Single-residue variants of a nanobody against glycine cleavage system H protein

The target was glycine cleavage system H protein: MEENTMSETRYTTDHEWARSEEDGIATIGITEFAQEQLGDIVFVDLPETGSIFDAGEEIAVIESVKAAAELNTPLTGEIVEVNEELADSPELVNESPTDEGWFCKIQMSELSEFDALMDEQQYEDYTSNLE

The starting nanobody, numbered sequentially rather than by an antibody scheme, was: QVQLQESGGGLVQPGGSLRLSCAASGFNLGFFAMSWVRQAPGEGREWVSDIRPFRGRTFYADSVKGRFTIARDNVKNTLYLLMDSLKSDDTAVYYCARLSWVPEIGRWVVPEHWGQGTQVTVSS

All structures and changes in binding described here were computed, and none was measured at the bench.

Step 1 introduced F31V into CDR1 of the starting design. The mutant was predicted to bind the target far less avidly than its parent. The binder's F31 had nestled among target residues H15, F33, A34, Q37 and L38, where a helix and a strand form a largely nonpolar site. With valine the nanobody could not be placed reliably on the target, perhaps because a short, branched side chain cannot fill that space.

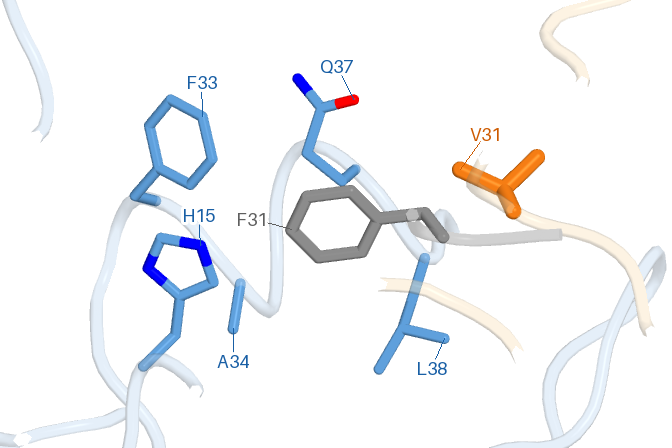
Binder mutation F31V is shown with the old side chain in gray, the new one in orange and target residues H15, F33, A34, Q37 and L38 in blue. In every panel, a dashed line is a polar contact in that particular model; the description keeps to bonds found in a majority of the models.

Step 2 tested W101Y in CDR3. Modelled in complex with the target, this variant was seemingly a weaker binder, and it was set aside. The tryptophan had lain against target residues E63, K66, A67 and A68 and formed a hydrogen bond to the backbone of target S64. Tyrosine yielded no dependable binding geometry. Although it retains an aromatic ring, its hydroxyl may have been poorly accommodated on this surface.

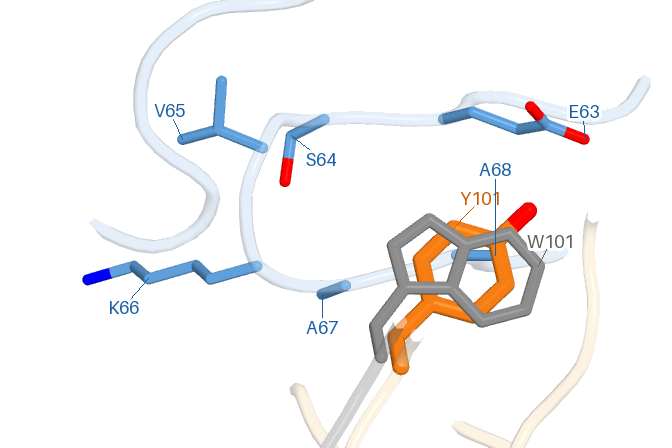
Binder mutation W101Y is shown beside target residues E63 to A68.

Step 3 returned to CDR1 with F31Q, which seemed to hurt predicted binding severely. The contacts of the phenylalanine with target H15 and the neighboring helix gave way to an uncertain arrangement of the two proteins. Glutamine reaches farther than valine, but its flexible chain and polar amide were probably a poor match for target F33, A34 and L38.

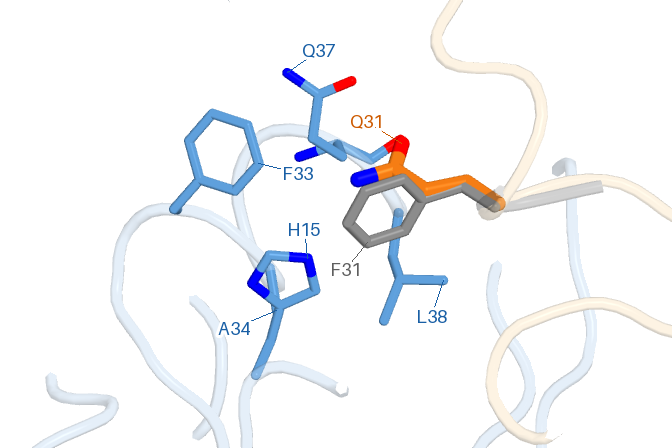
The F31Q variant is overlaid on the earlier design's pose, with target residues H15, F33, A34, Q37 and L38.

In step 4, F32H was introduced at the adjacent CDR1 position and was computed to be a roughly neutral change for binding. The binder's F32 had only grazed target K66, and histidine made no consistent contact with the target. Neither ring appeared to contribute much to the interface. The starting design remained the current lead.

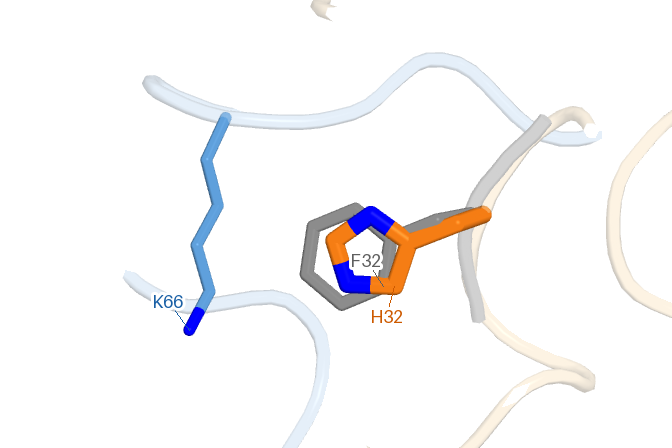
Binder mutation F32H is shown with target residue K66.

Step 5 placed N28Y in CDR1, and predicted affinity approximately matched that of the current lead. The asparagine had rested against target Q37 and formed a hydrogen bond with it. Tyrosine gave up that bond but spread across target F33, Q37 and L130, while the binder's P103 lost its contact with target V65. The added nonpolar contact may have offset these losses. The mutation was not retained.

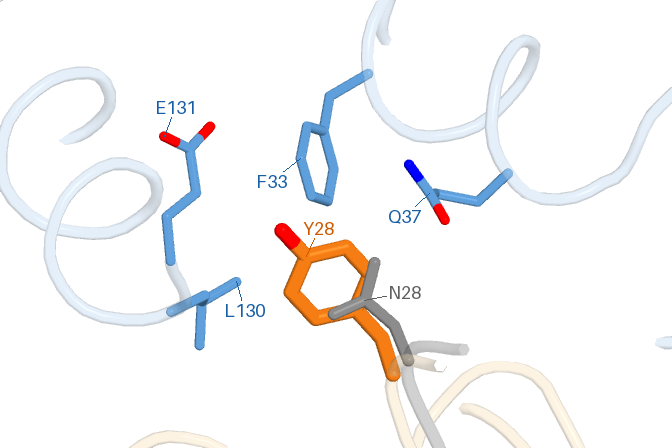
Binder mutation N28Y is shown with target residues F33, Q37, L130 and E131.

In step 6, W101Q in CDR3 appeared strongly unfavorable to binding when modelled in the current lead. No trustworthy complex emerged to replace the one in which the indole covered target E63 and K66 to A68. Glutamine can donate a hydrogen bond, as tryptophan did to the backbone of target S64, so the result suggested that a donor without a broad ring was insufficient here.

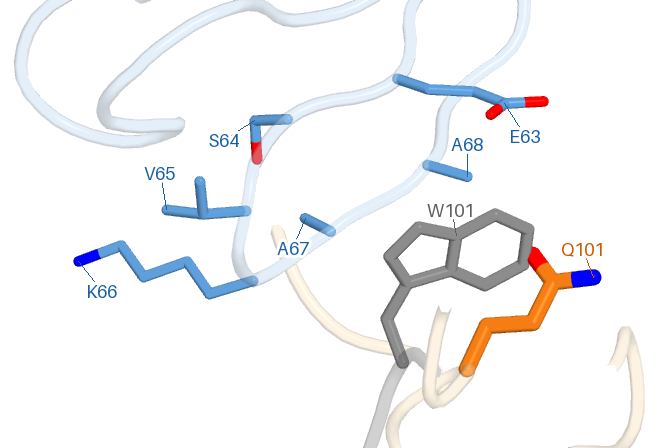
The W101Q variant is overlaid on the earlier design's pose, with target residues E63 to A68.

The CDR1 mutant of step 7, F31E, was expected to bind much less avidly than the current lead. Its position on the target was unresolved. In the original arrangement, glutamate would have brought a charge into the space that the phenyl ring had occupied beside target F33, A34 and L38. Stripping water from a carboxylate is costly, and these residues would probably have offered little in return.

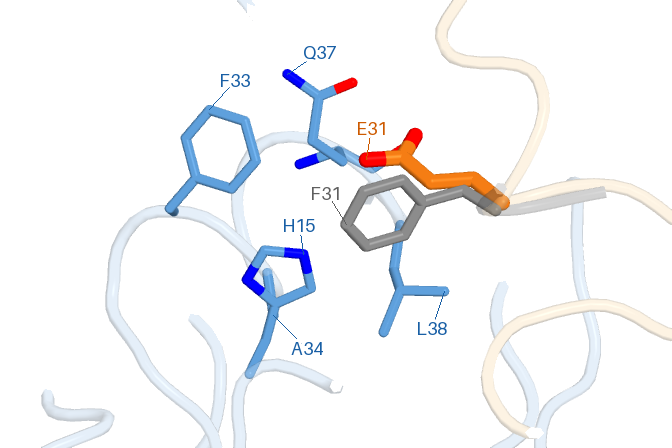
The F31E variant is overlaid on the earlier design's pose, with target residues H15, F33, A34, Q37 and L38.

Step 8 examined W101M in CDR3, and the modelled variant was seemingly a far weaker binder. It had no well-defined docking arrangement in which to look for the former contacts with target E63, S64 and K66 to A68. Methionine is sizable and nonpolar, but also narrow and flexible. Together with the glutamine result, this suggested that the site needed a flat ring and that hydrophobicity alone was not enough.

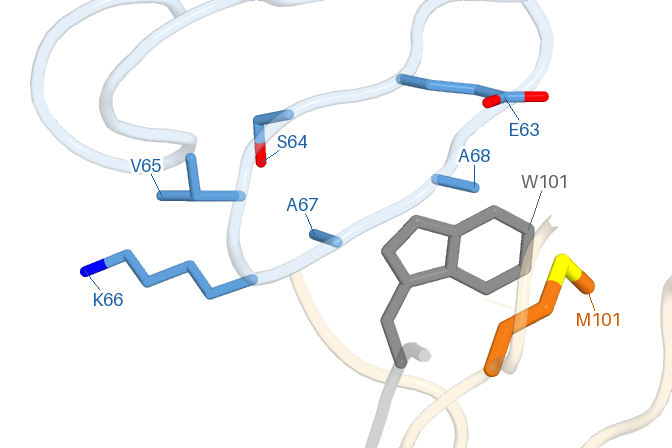
The W101M variant is overlaid on the earlier design's pose, with target residues E63 to A68.

Step 9 moved to CDR2 with F54S, which seemed to hurt computed binding badly. The binder's F54 had leaned on target D14 and A69, whereas the serine variant could not be positioned with any certainty. A small polar side chain presumably left too little nonpolar surface to cover target A69. The starting design was therefore still the current lead.

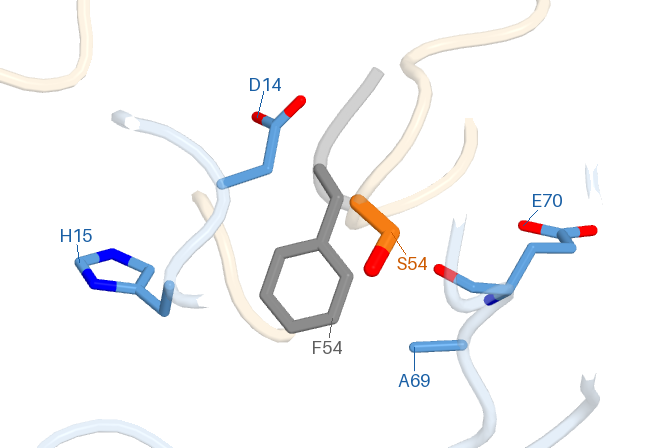
The F54S variant is overlaid on the earlier design's pose, with target residues D14, H15, A69 and E70.

Introduced at the same position in step 10, F54L was a predicted improvement for binding, and the variant became the current lead. Leucine kept the contact with target A69 but no longer touched target D14. The binder's P53 also drew away from target A69, and its R55 stopped packing against target D14. These losses did not explain the gain. One reading consistent with both serine and leucine was that the position needed a nonpolar side chain but accommodated a branched aliphatic one more easily than a ring.

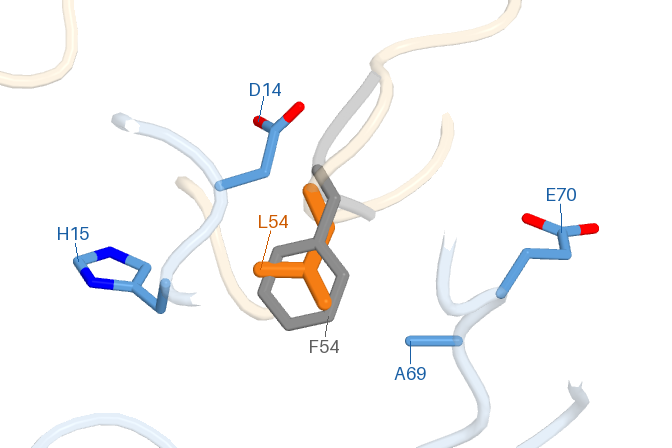
Binder mutation F54L is shown with target residues D14, H15, A69 and E70.

Step 11 added R52H in CDR2, and predicted affinity increased relative to the current lead. The arginine had formed a salt bridge with target E70, whereas histidine lay against that glutamate and made a hydrogen bond to it. Elsewhere, the binder's R57 gained a salt bridge with target E58, and its N28 lost its packing against target Q37 while keeping the hydrogen bond. The more compact histidine may have let CDR2 settle better against this acidic part of the target. R52H was carried forward together with F54L.

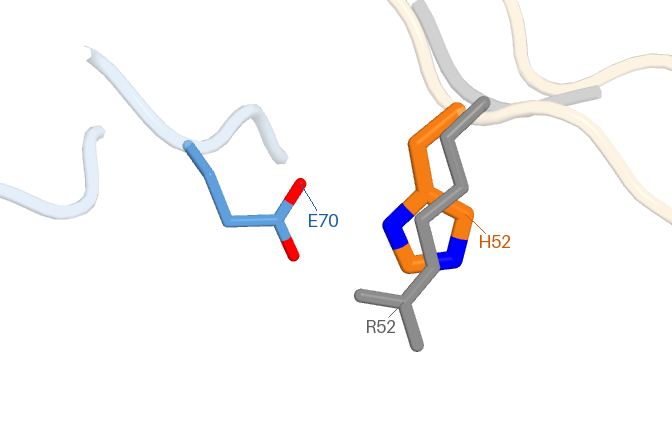
Binder mutation R52H is shown with target residue E70.

In step 12, W101F was placed in CDR3 of the current lead and seemed largely inconsequential for predicted binding. Phenylalanine preserved the contacts with target K66, A67 and A68 and added V65, but lost E63 and the hydrogen bond to the S64 backbone. The binder's framework residue N74 gained a hydrogen bond to target Y126, and its W108 exchanged packing against target A68 for a hydrogen bond to that residue's backbone. An unsubstituted aromatic ring thus appeared sufficient at position 101. This fitted the idea that the hydroxyl had been the liability in W101Y, although that mutation was tested in the starting design. Tryptophan was retained.

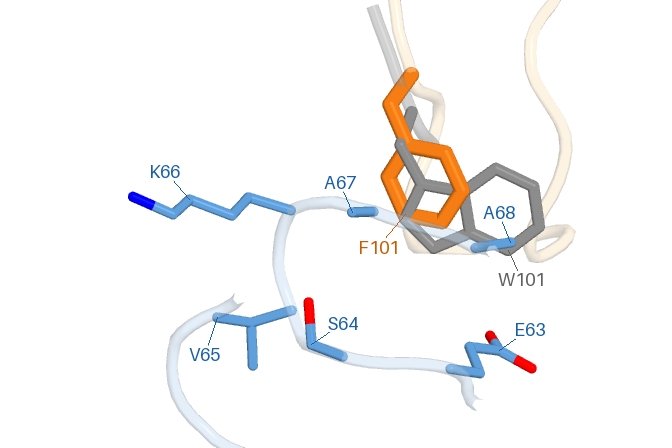
Binder mutation W101F is shown beside target residues E63 to A68.

Step 13 made the CDR1 mutation F31W, and the mutant was predicted to bind far less avidly than the current lead. The fit of phenylalanine among target H15, F33, A34, Q37 and L38 was replaced by an ill-defined complex. Since tryptophan is also aromatic and largely nonpolar, its greater bulk was the likely problem. Taken with the valine, glutamine and glutamate variants, the result pointed to a site selective for both size and chemistry.

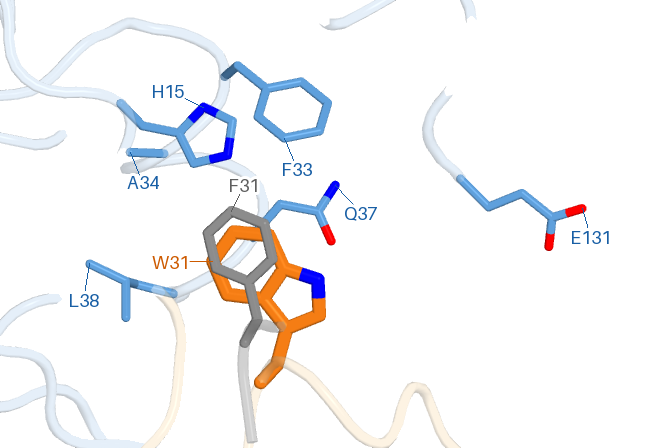
Binder mutation F31W is shown with target residues H15, F33, A34, Q37, L38 and E131.

Step 14 reversed a charge in CDR2 with R55E. Modelled with the target, the variant was seemingly a much weaker binder, and it was not kept. In the current lead, the binder's R55 lay against target D14 and N72 and formed a salt bridge with D14. Glutamate produced no reliable placement. It would have both removed that pairing and set a negative charge near target D14 and E70, making repulsion a plausible cause.

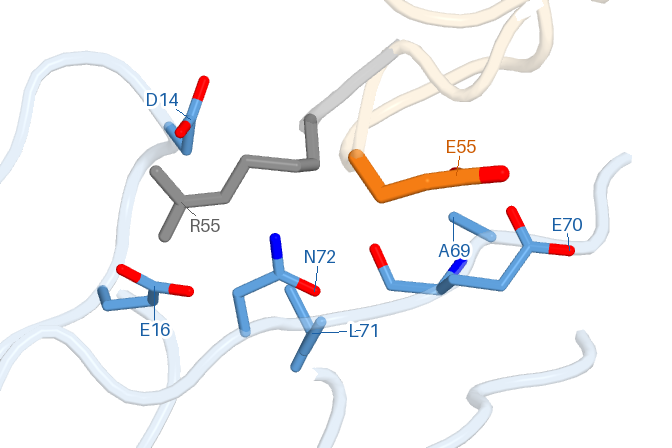
The R55E variant is overlaid on the earlier design's pose, with target residues D14, E16 and A69 to N72.

Step 15 repeated the CDR1 mutation N28Y, now in the presence of H52 and L54, and here it seemed to hurt predicted binding greatly. Tyrosine replaced the hydrogen bond to target Q37 with packing against target H15, F33, Q37 and L130, and the binder's F32 came to rest on target K66. However, the binder's F31 lost contact with target F33, and its H52 lost both its hydrogen bond and its packing with target E70. The ring may have shifted the nanobody in a way that the starting design tolerated in step 5 but the altered CDR2 did not. Asparagine was kept.

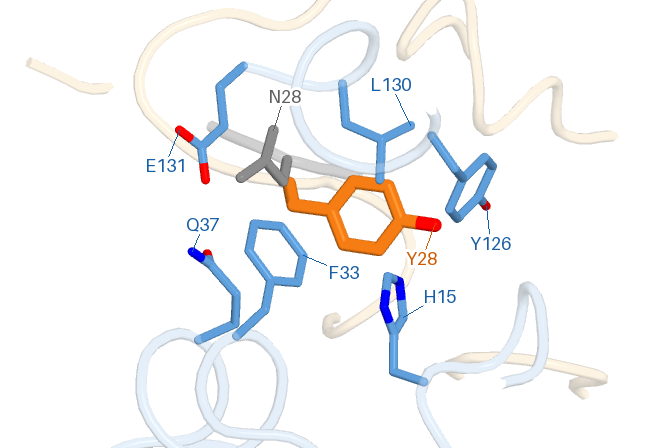
Binder mutation N28Y is shown with target residues H15, F33, Q37, Y126, L130 and E131.

Introduced into CDR2 in step 16, R55G was a large improvement for predicted binding, and the variant became the current lead. The arginine's packing against target D14 and N72 and its salt bridge with D14 disappeared. In their place, the glycine backbone formed hydrogen bonds with the backbone of target E70 and with target N72. The binder's L54 gained contacts with target L38 and L71, and its N74 bonded to target Y126, although its P103 left target V65. Glycine, lacking a side chain and able to adopt unusual backbone angles, probably let the loop approach the target strand more closely. The salt bridge thus appeared dispensable, suggesting that R55E had suffered from placing an acidic side chain here without offering glycine's close fit.

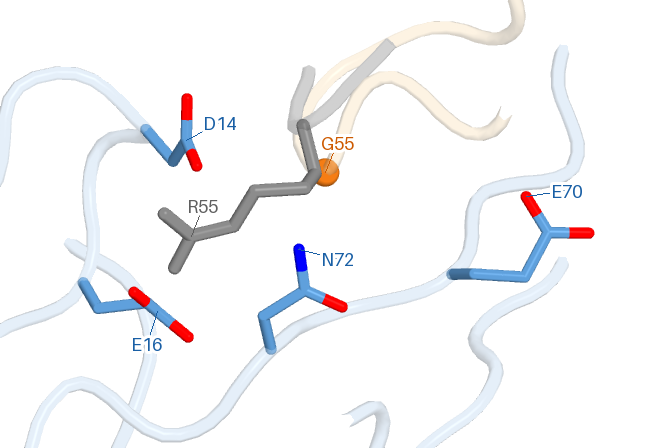
Binder mutation R55G is shown with target residues D14, E16, E70 and N72.

The best design overall combined R52H, F54L and R55G. It was predicted to bind far better than the starting nanobody, and its interface was modelled with confidence.

Its sequence was: QVQLQESGGGLVQPGGSLRLSCAASGFNLGFFAMSWVRQAPGEGREWVSDIHPLGGRTFYADSVKGRFTIARDNVKNTLYLLMDSLKSDDTAVYYCARLSWVPEIGRWVVPEHWGQGTQVTVSS

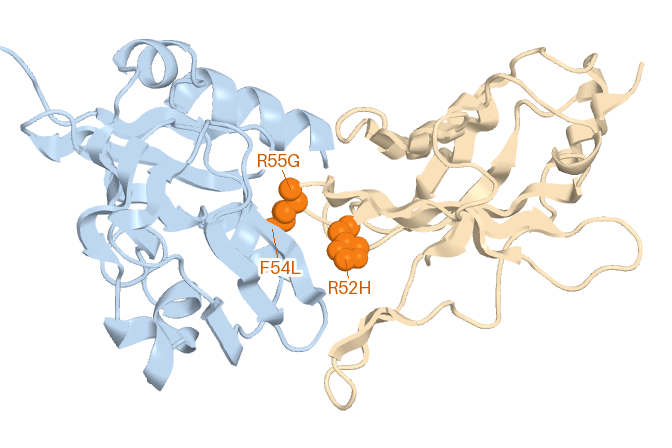
The whole final complex is shown with the target in pale blue, the binder in pale orange and the residues changed by R52H, F54L and R55G as orange spheres.

Taken together, the predictions favored a binder with aromatic anchors in CDR1 and CDR3 and a compact CDR2. At binder position 31, only phenylalanine among the residues tested suited the site formed by target H15, F33, A34, Q37 and L38. At position 101, tryptophan or phenylalanine served to cover target K66 to A68, with the binder's W108 alongside. In CDR2, the preferred residues were histidine at 52 to bond with target E70, leucine at 54 to fit among target L38, A69 and L71, and glycine at 55 to pair its backbone with the target strand. In the final model, the binder's R57 also formed salt bridges with target E58 and E70, and its N74 and V75 met target Y126, although these positions were never varied.

The predictions argued against smaller, larger or polar replacements at binder position 31, against nonaromatic residues and, less strongly, tyrosine at 101, against serine at 54 and against a negative charge at 55. Position 32 accepted histidine without benefit. At position 28, asparagine bonded to target Q37 was the safer choice, because tyrosine, though tolerated in the starting design, was strongly disfavored once CDR2 carried H52 and L54.